The starting design is an antibody Fv that sits against a helix and the neighbouring loops of an acyl carrier protein from Paenibacillus.

Target sequence: MMTKSEIKSLIEGILDGVLEQNNQQYDLDQELGQLGLDSMKSVALVIDLEEQFDIIFEDEELLVENFSSLQKIIEIVECKLTGAK

Starting design: VH: EVQLVESGGGVVQPGRSLRLSCAASGFTFSDYAMHWVRQAPGKGLEWVAVILDDGDSKYYADSVKGRFTISRDNSKSTLYLQMNNLRAEDTAVYYCARQPEPTGGVPINRLIYFDYWGQGTLVTVSS VL: QSVLTQPPSVSAAPGQKVTISCSGSSSISERLKWSWYQQLPGTAPKLLIYDDNKRPSGIPDRFSGSKSGTSATLGITGLQTGDEADYYCGTLDSSQLSYVFGGGTKLTVL

This is the structural model for those sequences.
């Protein structure tokens, strides 16, 4: 069972890799598009999240809004980990 | 009804430049990510570049980074490939290809594949 | 760097079944989706299979796709001489933010 702090830290590490950052501090509501998250990087982000957390996003969940900020990503990952859809 | 027609191929000397065009019709061009794929004579397919539908985001194969620039003009429904500092290994047929969009809203499209291809235009780089 | 590995050739008699494999290197995520392309002699490639196992309109059901881990398989039943072509697998390499094709497989129908 992962804590919220562990989930956040793992997501931040994935974002650093996808956005080519180094230990970036992400405000929870920062629009990741302003940091260079485009549709191609969003695919890489989704794949990395699925692999890290051993989850599968449904097609209906693969919306730009759901991955647009650290807060949104934490919310959808937590939702998948608890089995809520 | 979807058509992609490449043009601009030809014979050029190494170190020179060439610009390819791909005229698109039968769909709303601005909604689609567009790709270039090449095939050297007698060889397999090699992905070259993509420009996303935002018009700004571009990705390149390592073999062409720093030498090729993909661009688009949505008002003319045209995709471009500017090829600078051409080398013999750039000799190939160049295809433009359309990446289909997923169904529904503003989705993240992880289904990257090419549903329509042009006929190709031949670029020969030789002295 | 052979990111996607295909056999260089396969052959079978008309009416038989053949499979063409495509194996991804360790850089290829098993969460990715695979496509297959057919290239008849002298023509542009054509989409044959997408999303691992789906056929676009106009592709007969004797063409099938499947996936296991980081490997994909194209199946062709009821082989016809018109199926002689080069076949390419393709997928995203998300670690490199680039698309990749296999080296291609030449199908001969004897």
């Amino acid at each position: 069972m992962m804590t919220k702090s562990e989930i956040k830290s793992l997501i931040e590490g994935i974002l650093d890799g996808v956005l080519e950052q180094n230990n970036q501090q992400y405000d929870l509501d920062q629009e990741l598009g302003q940091l260079g998250l485009d549709s191609m990087k969003s695919v890489a982000l989704v794949i990395d999240l699925e692999e890290q957390f051993d989850i599968i996003f449904e097609d209906e969940e693969l919306l730009v809004e759901n991955f647009s900020s650290l807060q949104k990503i934490i919310e959808i990952v937590e939702c998948k980990l608890t089995g809520a859809k | 009804e979807v058509q992609l027609v490449e043009s601009g191929g030809g014979v050029v000397q190494p170190g020179r430049s060439l610009r390819l065009s791909c005229a698109a019709s039968g769909f709303t061009f601005s909604d689609y990510a567009m790709h270039w794929v090449r095939q050297a004579p007698g060889k397999g397919l090699e992905w070259v570049a993509v420009i996303l539908d935002d018009g700004d985001s571009k990705y390149y194969a390592d073999s062409v980074k720093g030498r090729f620039t993909i661009s688009r003009d949505n008002s003319k429904s045209t995709l471009y490939l500017q090829m600078n500092n051409l080398r013999a290994e750039d000799t190939a047929v160049y295809y433009c290809a359309r990446q289909p969009e997923p169904t529904g809203g503003v989705p993240i499209n992880r289904l990257i594949y090419f549903d329509y291809w042009g006929q190709g235009t031949l670029v020969t780089v030789s002295s | 760097q052979s990111v996607l590995t295909q056999p260089p050739s396969v052959s079978a008699a008309p009416g038989q079944k053949v499979t063409i494999s495509c194996s991804g290197s360790s850089s290829i995520s098993e969460r990715l989706k695979w496509s297959w392309y057919q290239q008849l002699p002298g023509t542009a490639p054509k989409l044959l299979i997408y999303d691992d196992n789906k056929r676009p309109s106009g592709i007969p059901d004797r063409f099938s796709g499947s996936k296991s881990g980081t490997s994909a398989t194209l199946g062709i039943t009821g082989l016809q001489t018109g199926d002689e072509a080069d076949y390419y697998c393709g997928t995203l390499d998300s670690s490199q933010l680039s698309y990749v094709f296999g080296g291609g497989t030449k199908l001969t129908v004897l």

All structures and binding effects here, however plausible, are computed predictions rather than measurements. Binder residues carry H: or L: for the heavy or light chain, target residues have no prefix, and numbering runs sequentially along each chain.

In CDR-H3, H:Ile108 nestles among Ser42, Val43, Val46, Leu62, Leu63, Val64 and Phe67. Backbone hydrogen bonds join it to Leu62 and H:Val106 to Val64, while H:Arg110 forms salt bridges with Glu50 and Asp59. From CDR-H2, H:Ser57 and H:Tyr59 hydrogen-bond to Asp38. The light chain follows the helix, with CDR-L3 over Met40, Val43 and Ala44, and CDR-L1 around Ile47.

The first variant combines H:N109D, L:L32E and L:S94Y, and it underperforms the start in silico. L:Tyr94 adds packing on Ile47 and a hydrogen bond to Glu51, but L:Glu32 gives up most of the leucine's contact with Ile47. H:Asp109, like the asparagine, only grazes Val43. Extra carboxylates may suit this greasy, acid-fringed surface poorly, though the edits cannot be separated.

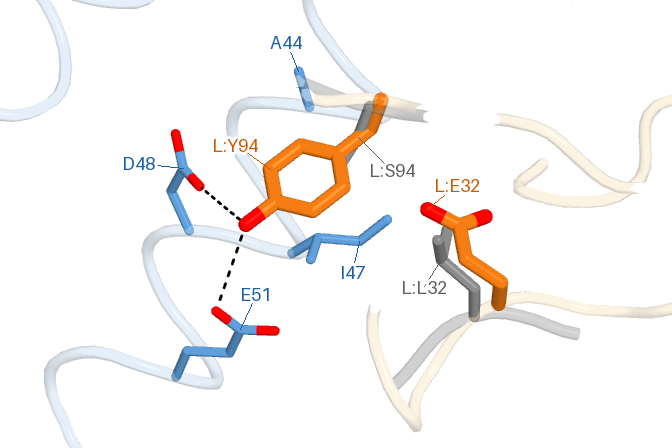
L:S94Y and L:L32E, with old side chains in gray, new ones in orange, and target Ala44, Ile47, Asp48 and Glu51 in blue. Throughout, dashed lines are the polar contacts of just the one model drawn; a bond that most other predictions lack is treated as absent in the text.

A variant with H:L52I, H:I108L and L:R31K also underperforms the start. H:Leu108 loses Val43, Val46 and Val64, and the backbone bond from H:Val106 disappears, suggesting that side-chain branching matters here. L:Lys31 lacks the arginine's salt bridge to Asp54 and its bond to the Ile55 backbone, while H:Ile52 touches Met40 instead of Asp38.

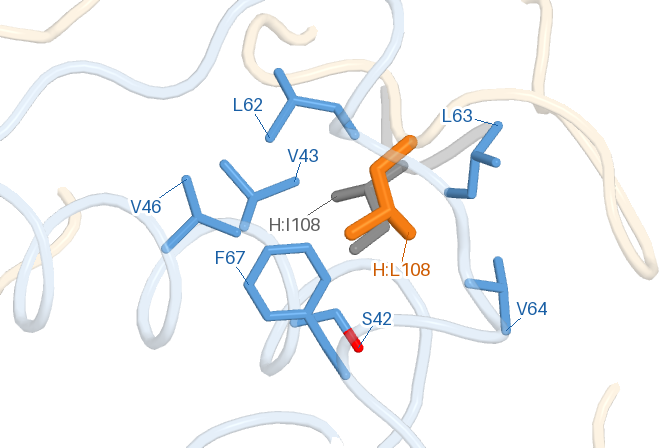
H:I108L among target Ser42, Val43, Val46, Leu62, Leu63, Val64 and Phe67.

Pairing H:R110F with L:L92Y outperforms the start in silico. H:Phe110 gives up the arginine's salt bridges, keeps Leu62 and gains Val43 and Val46. L:Tyr92 retains the leucine's packing on Met40 and Val43 and adds a hydrogen bond to the Met40 backbone. Covering hydrophobic surface is plausibly worth more than charge pairs that compete with water, though either edit could be responsible. Both carry forward as the best design so far.

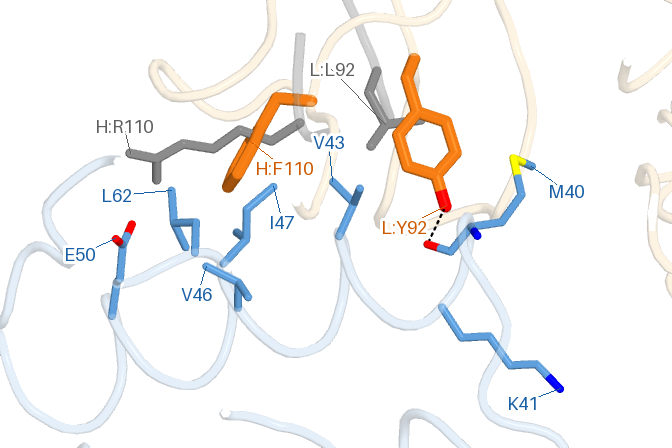
H:R110F and L:L92Y with target Met40, Val43, Val46, Glu50 and Leu62.

On that background come H:P107V, L:Y92H and L:L97N, and the result outperforms its parent in silico. The contacts do not explain why. H:Val107 stays as peripheral as the proline, L:His92 keeps the packing but drops the tyrosine's hydrogen bond, and L:Asn97 largely lets go of Lys41. Removing proline might relax CDR-H3, but that is conjecture. All three edits join the best design so far.

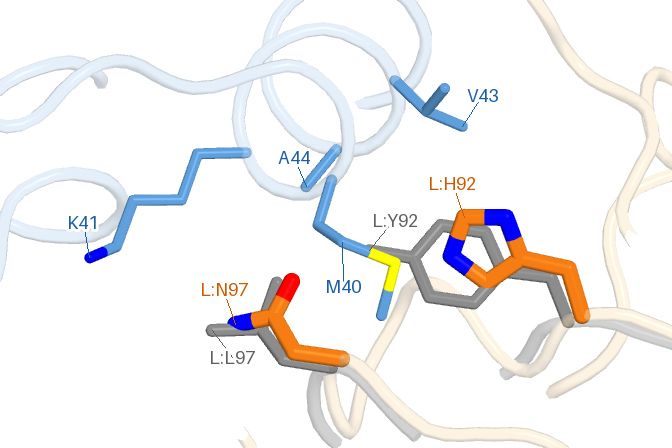
L:Y92H and L:L97N beside target Met40, Lys41, Val43 and Ala44.

With H:E101P, L:H92L and L:N97L, the variant comes out level with the best design so far and is not kept. L:Leu92 covers Met40 and Val43 as histidine does, and L:Leu97 gains Met40 and Lys41, while H:Leu52 loses Met40. Neither residue at H:101 steadily touches the target. These CDR-L3 positions appear to accept either polar or aliphatic side chains.

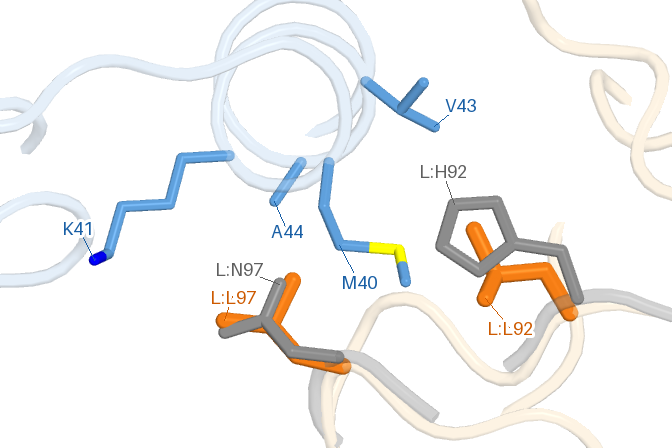
L:N97L and L:H92L facing target Met40, Lys41, Val43 and Ala44.

The combination of H:V50F, H:N109V and L:S29V underperforms by a wide margin. H:Phe50 newly reaches Met40, but H:Leu52 loses that residue, H:Ser57 stops packing on Asp38, and L:Arg31 leaves Ile47. The new valines make much the same contacts as their predecessors. The ring may crowd CDR-H2, or the valines may strain their loops.

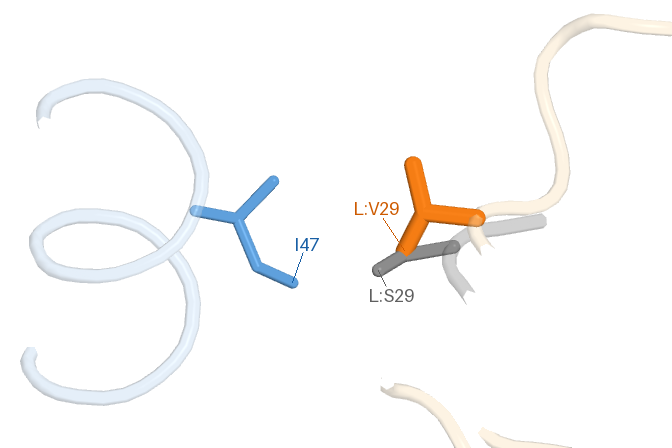
L:S29V next to target Ile47.

Introducing H:Y59R and L:S94R gives a variant that underperforms heavily in silico. Both arginines find salt bridges, H:Arg59 with Glu20 and L:Arg94 with Asp48 and Glu51. However, the tyrosine's packing on Asp38 and Met40 is gone, as are the hydrogen bonds that it and H:Ser57 make to Asp38. H:Arg59 also lies near the positive Lys41. The new charge pairs apparently cannot repay those costs.

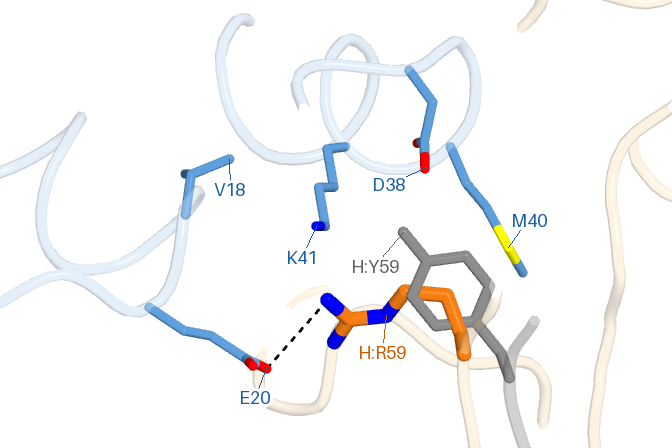
H:Y59R with target Val18, Glu20, Asp38, Met40 and Lys41.

Next are H:S57N, H:F110W and L:S94L, which together greatly underperform the best design so far. H:Trp110 extends to Ile47, and L:Leu94 adds Val43 and Ile47. Meanwhile H:Ile108 loses Val43, and H:Asn57 lacks the serine's hydrogen bond to Asp38. The larger side chains may be competing for a helix face that is already well covered.

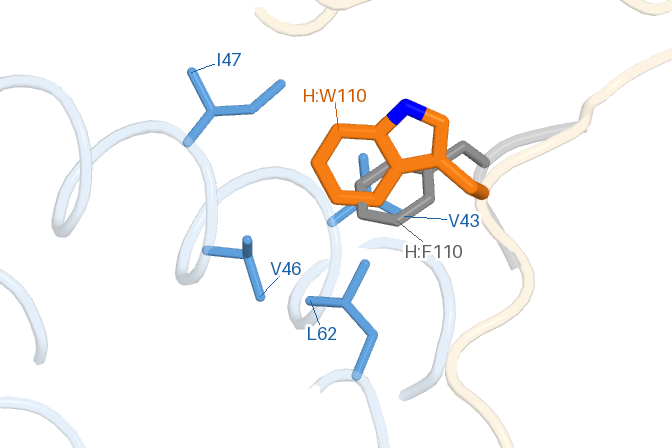
H:F110W against target Val43, Val46, Ile47 and Leu62.

H:V106F with L:H92L makes no appreciable difference in silico, and neither is adopted. H:Phe106 keeps the bond to Val64, which uses backbone atoms and so probably depends little on the side chain. Leucine at L:92 again matches the histidine's packing on Met40 and Val43.

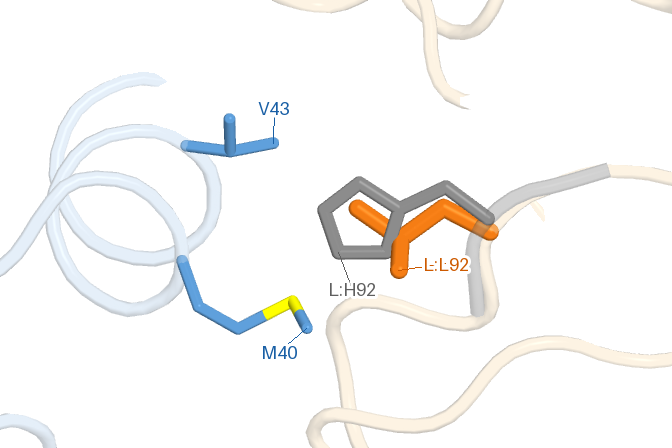
L:H92L alongside target Met40 and Val43.

The variant carrying H:I108M, L:H92F and L:S98L underperforms severely. Of the isoleucine's hydrophobic partners, H:Met108 retains only Leu62, and even there the backbone bond is lost. L:Phe92 keeps the histidine's contacts, and L:Leu98 merely brushes Met40, as serine does. Suspicion therefore falls on the flexible methionine, which may seat the loop less well than a compact, branched residue.

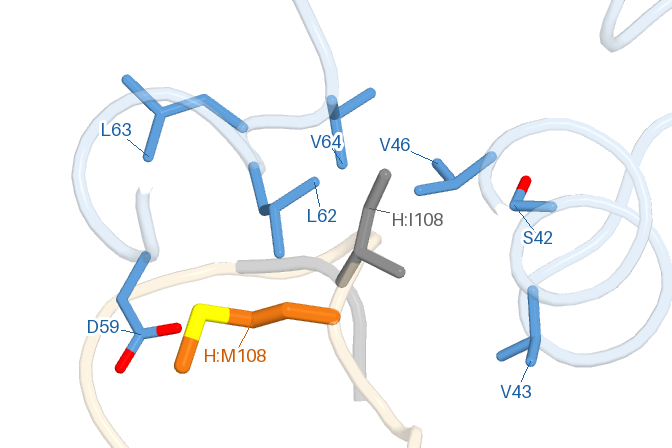
H:I108M amid target Ser42, Val43, Val46, Leu62, Leu63 and Val64.

Combining H:I108F with L:N97I likewise underperforms by a long way. H:Phe108 still reaches Val46, Leu62, Leu63 and Phe67, but the loop's backbone bonds to Leu62 and Val64 vanish. New packing from L:Ile97 on Met40 and Lys41 does not make up the difference. Leucine, methionine and phenylalanine at H:108 each coincide with lost backbone pairing, so shape seems to matter beyond hydrophobicity.

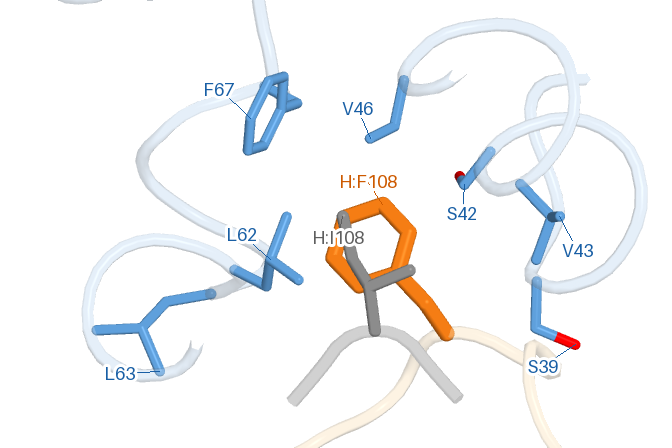
H:I108F surrounded by target Ser42, Val43, Val46, Leu62, Leu63 and Phe67.

When H:V106A accompanies H:F110D, the design underperforms in silico. H:Ala106 preserves the backbone bond to Val64, whereas H:Asp110 keeps only Val43 and loses Val46 and Leu62. The aspartate is the likelier cause, since it puts a short, charged group on hydrophobic surface with acidic residues nearby.

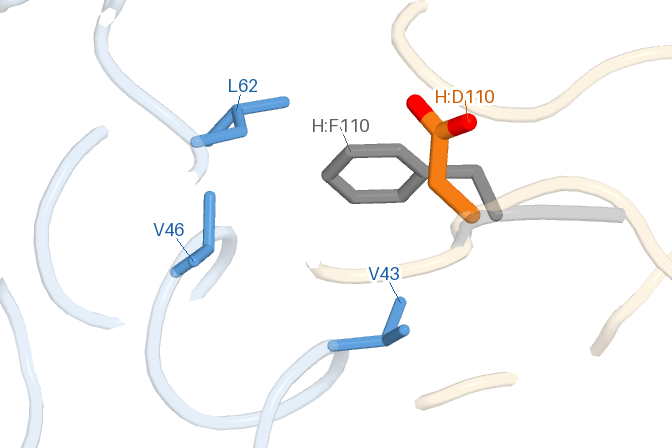
H:F110D near target Val43, Val46 and Leu62.

H:N109I plus L:S29I markedly underperforms the best design so far. H:Ile109 remains at the fringe of Val43, L:Ile29 rests on Ile47 as serine does, and L:Arg31 shifts its packing from Ile47 to Glu50. Such small changes hardly explain so large a drop. The earlier valines at these positions accompany a similar result, hinting that at least one site dislikes beta-branched hydrophobic residues.

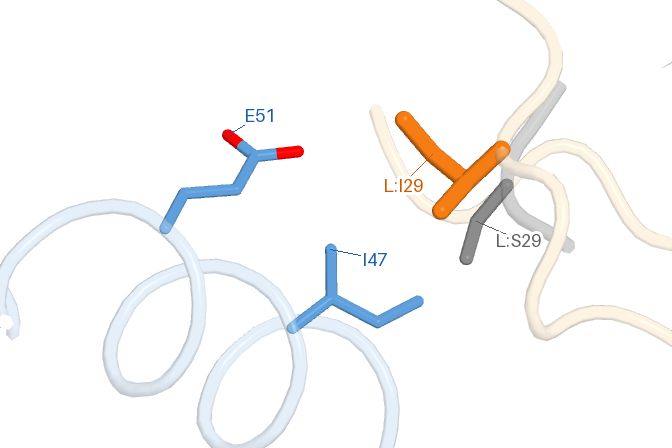
L:S29I with target Ile47 and Glu51.

A variant bearing H:G105D and H:V107Y performs about as well as the best design so far, which stays unchanged. H:Tyr107 makes fuller contact than valine, lying against Glu60 and Leu63, but H:Ile108 loses Leu63, so the changes may cancel. H:Asp105, like glycine, scarcely reaches Val64.

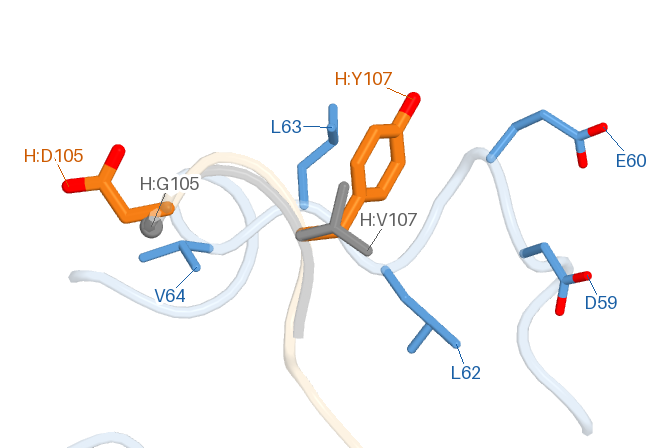
H:V107Y and H:G105D along target Asp59, Glu60, Leu62, Leu63 and Val64.

Taken together, H:F110R, L:S94T and L:N97L underperform in silico. The restored H:Arg110 pairs with Glu50 and bonds to the Phe57 backbone, but gives up Val43 and Val46. L:Thr94 adds Val43, and L:Leu97 adds Met40 and Lys41. Since that leucine also appears in a neutral variant, the result supports a preference for phenylalanine at H:110, although the threonine could contribute.

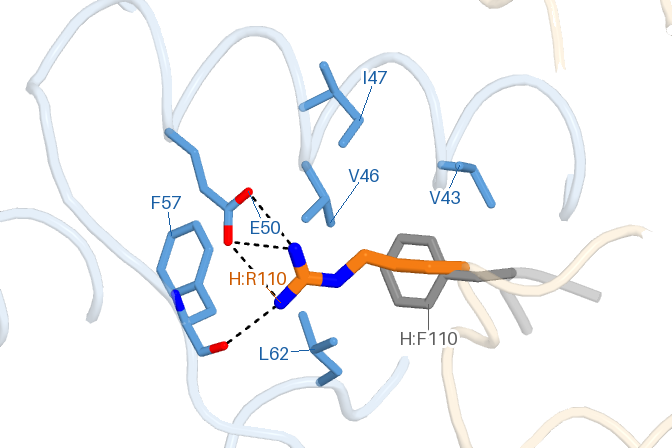
H:F110R among target Val43, Val46, Ile47, Glu50, Phe57 and Leu62.

The pair H:L52S and H:F110Y also underperforms the best design so far. H:Ser52 has no lasting contact where leucine touches Asp38 and Met40, and H:Tyr110 exchanges Val43 for Ile47. Either the lost CDR-H2 packing or a ring repositioned to accommodate its hydroxyl could account for this.

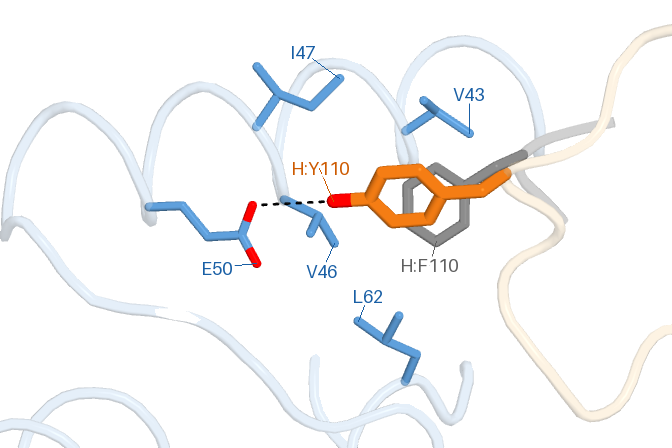
H:F110Y beside target Val43, Val46, Ile47, Glu50 and Leu62.

With H:Y59S and L:S29I, the variant underperforms sharply in silico. H:Ser59 only skims Met40, losing the tyrosine's hydrogen bond to Asp38 and its packing across Asp38, Met40 and Lys41. Serine has a hydroxyl but presumably lacks the reach. L:Ile29 may share the blame, since it again sits on Ile47 while L:Arg31 loses that contact.

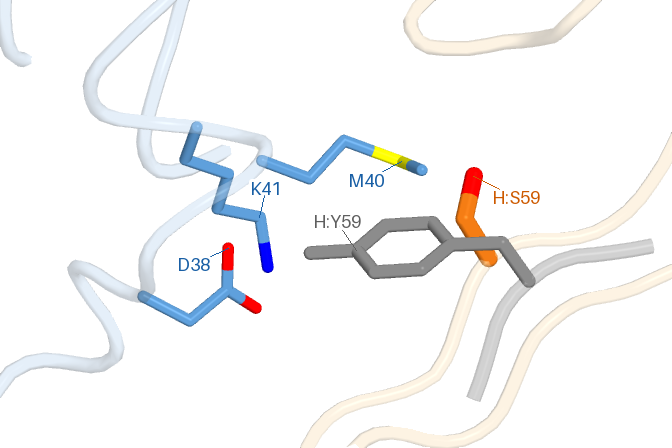
H:Y59S facing target Asp38, Met40 and Lys41.

The edits H:S57E, L:R31I and L:L32Y yield a variant that greatly underperforms in silico. It cannot be placed reliably on the target, so its contacts are unknown. In the parent, H:Ser57 bonds to Asp38, L:Arg31 engages Ile47, Glu50 and the Phe57 backbone, and L:Leu32 rests on Ile47. Glutamate could repel Asp38, and isoleucine cannot supply the arginine's polar interactions, but both explanations are inferences.

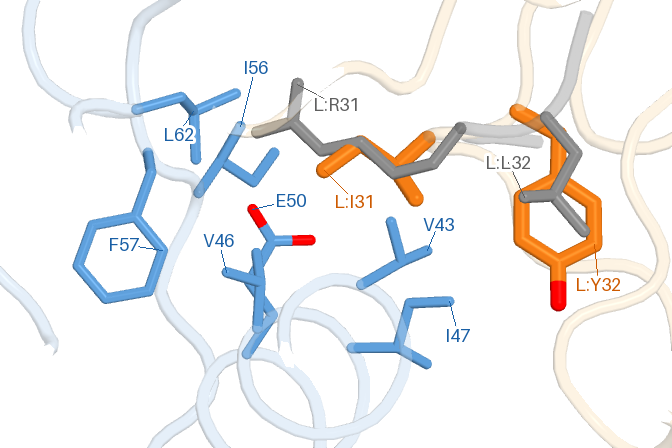
L:R31I and L:L32Y with target Val43, Val46, Ile47, Glu50, Ile56, Phe57 and Leu62.

The best design overall is the fourth variant, which differs from the start by H:P107V, H:R110F, L:L92H and L:L97N. It far outperforms the start in silico, and its interface is predicted with confidence.

Final design: VH: EVQLVESGGGVVQPGRSLRLSCAASGFTFSDYAMHWVRQAPGKGLEWVAVILDDGDSKYYADSVKGRFTISRDNSKSTLYLQMNNLRAEDTAVYYCARQPEPTGGVVINFLIYFDYWGQGTLVTVSS VL: QSVLTQPPSVSAAPGQKVTISCSGSSSISERLKWSWYQQLPGTAPKLLIYDDNKRPSGIPDRFSGSKSGTSATLGITGLQTGDEADYYCGTHDSSQNSYVFGGGTKLTVL

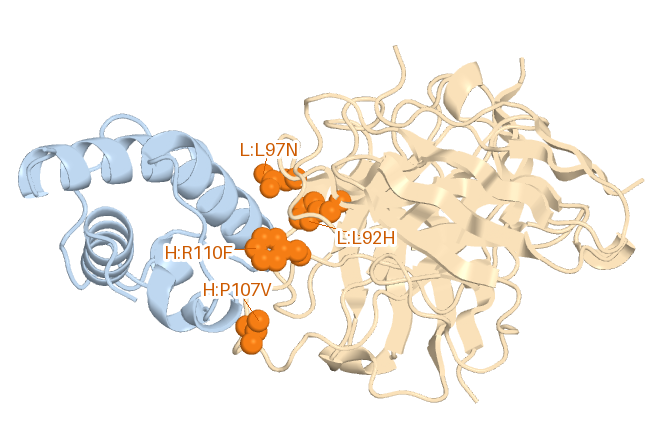
The whole final complex, with the target in pale blue, the binder in pale orange and side chains that differ from the start as orange spheres.

For this target, the predictions favor closely fitted hydrophobic side chains between the Val43 and Val46 helix face and the Leu62 loop. That means isoleucine at H:108 and phenylalanine at H:110, with the CDR-H3 backbone paired to Leu62 and Val64. Around Asp38 and Met40, they favor leucine at H:52, a small hydrogen-bond donor at H:57, and tyrosine's ring and hydroxyl at H:59. Near Ile47, the preferred set is serine at L:29 and L:94, leucine at L:32, and arginine at L:31 to reach Glu50 and the Phe57 backbone.

There appears to be more freedom at H:105 to H:107, L:92 and L:97. Because the edits come in groups, each single-position preference is an inference. Overall, the predictions argue against reshaping H:108, putting charge at H:110, giving up the Asp38 hydrogen bonds, or placing branched hydrophobic residues at both H:109 and L:29. Extra bulk or salt bridges are not expected to improve binding when they displace the central contacts.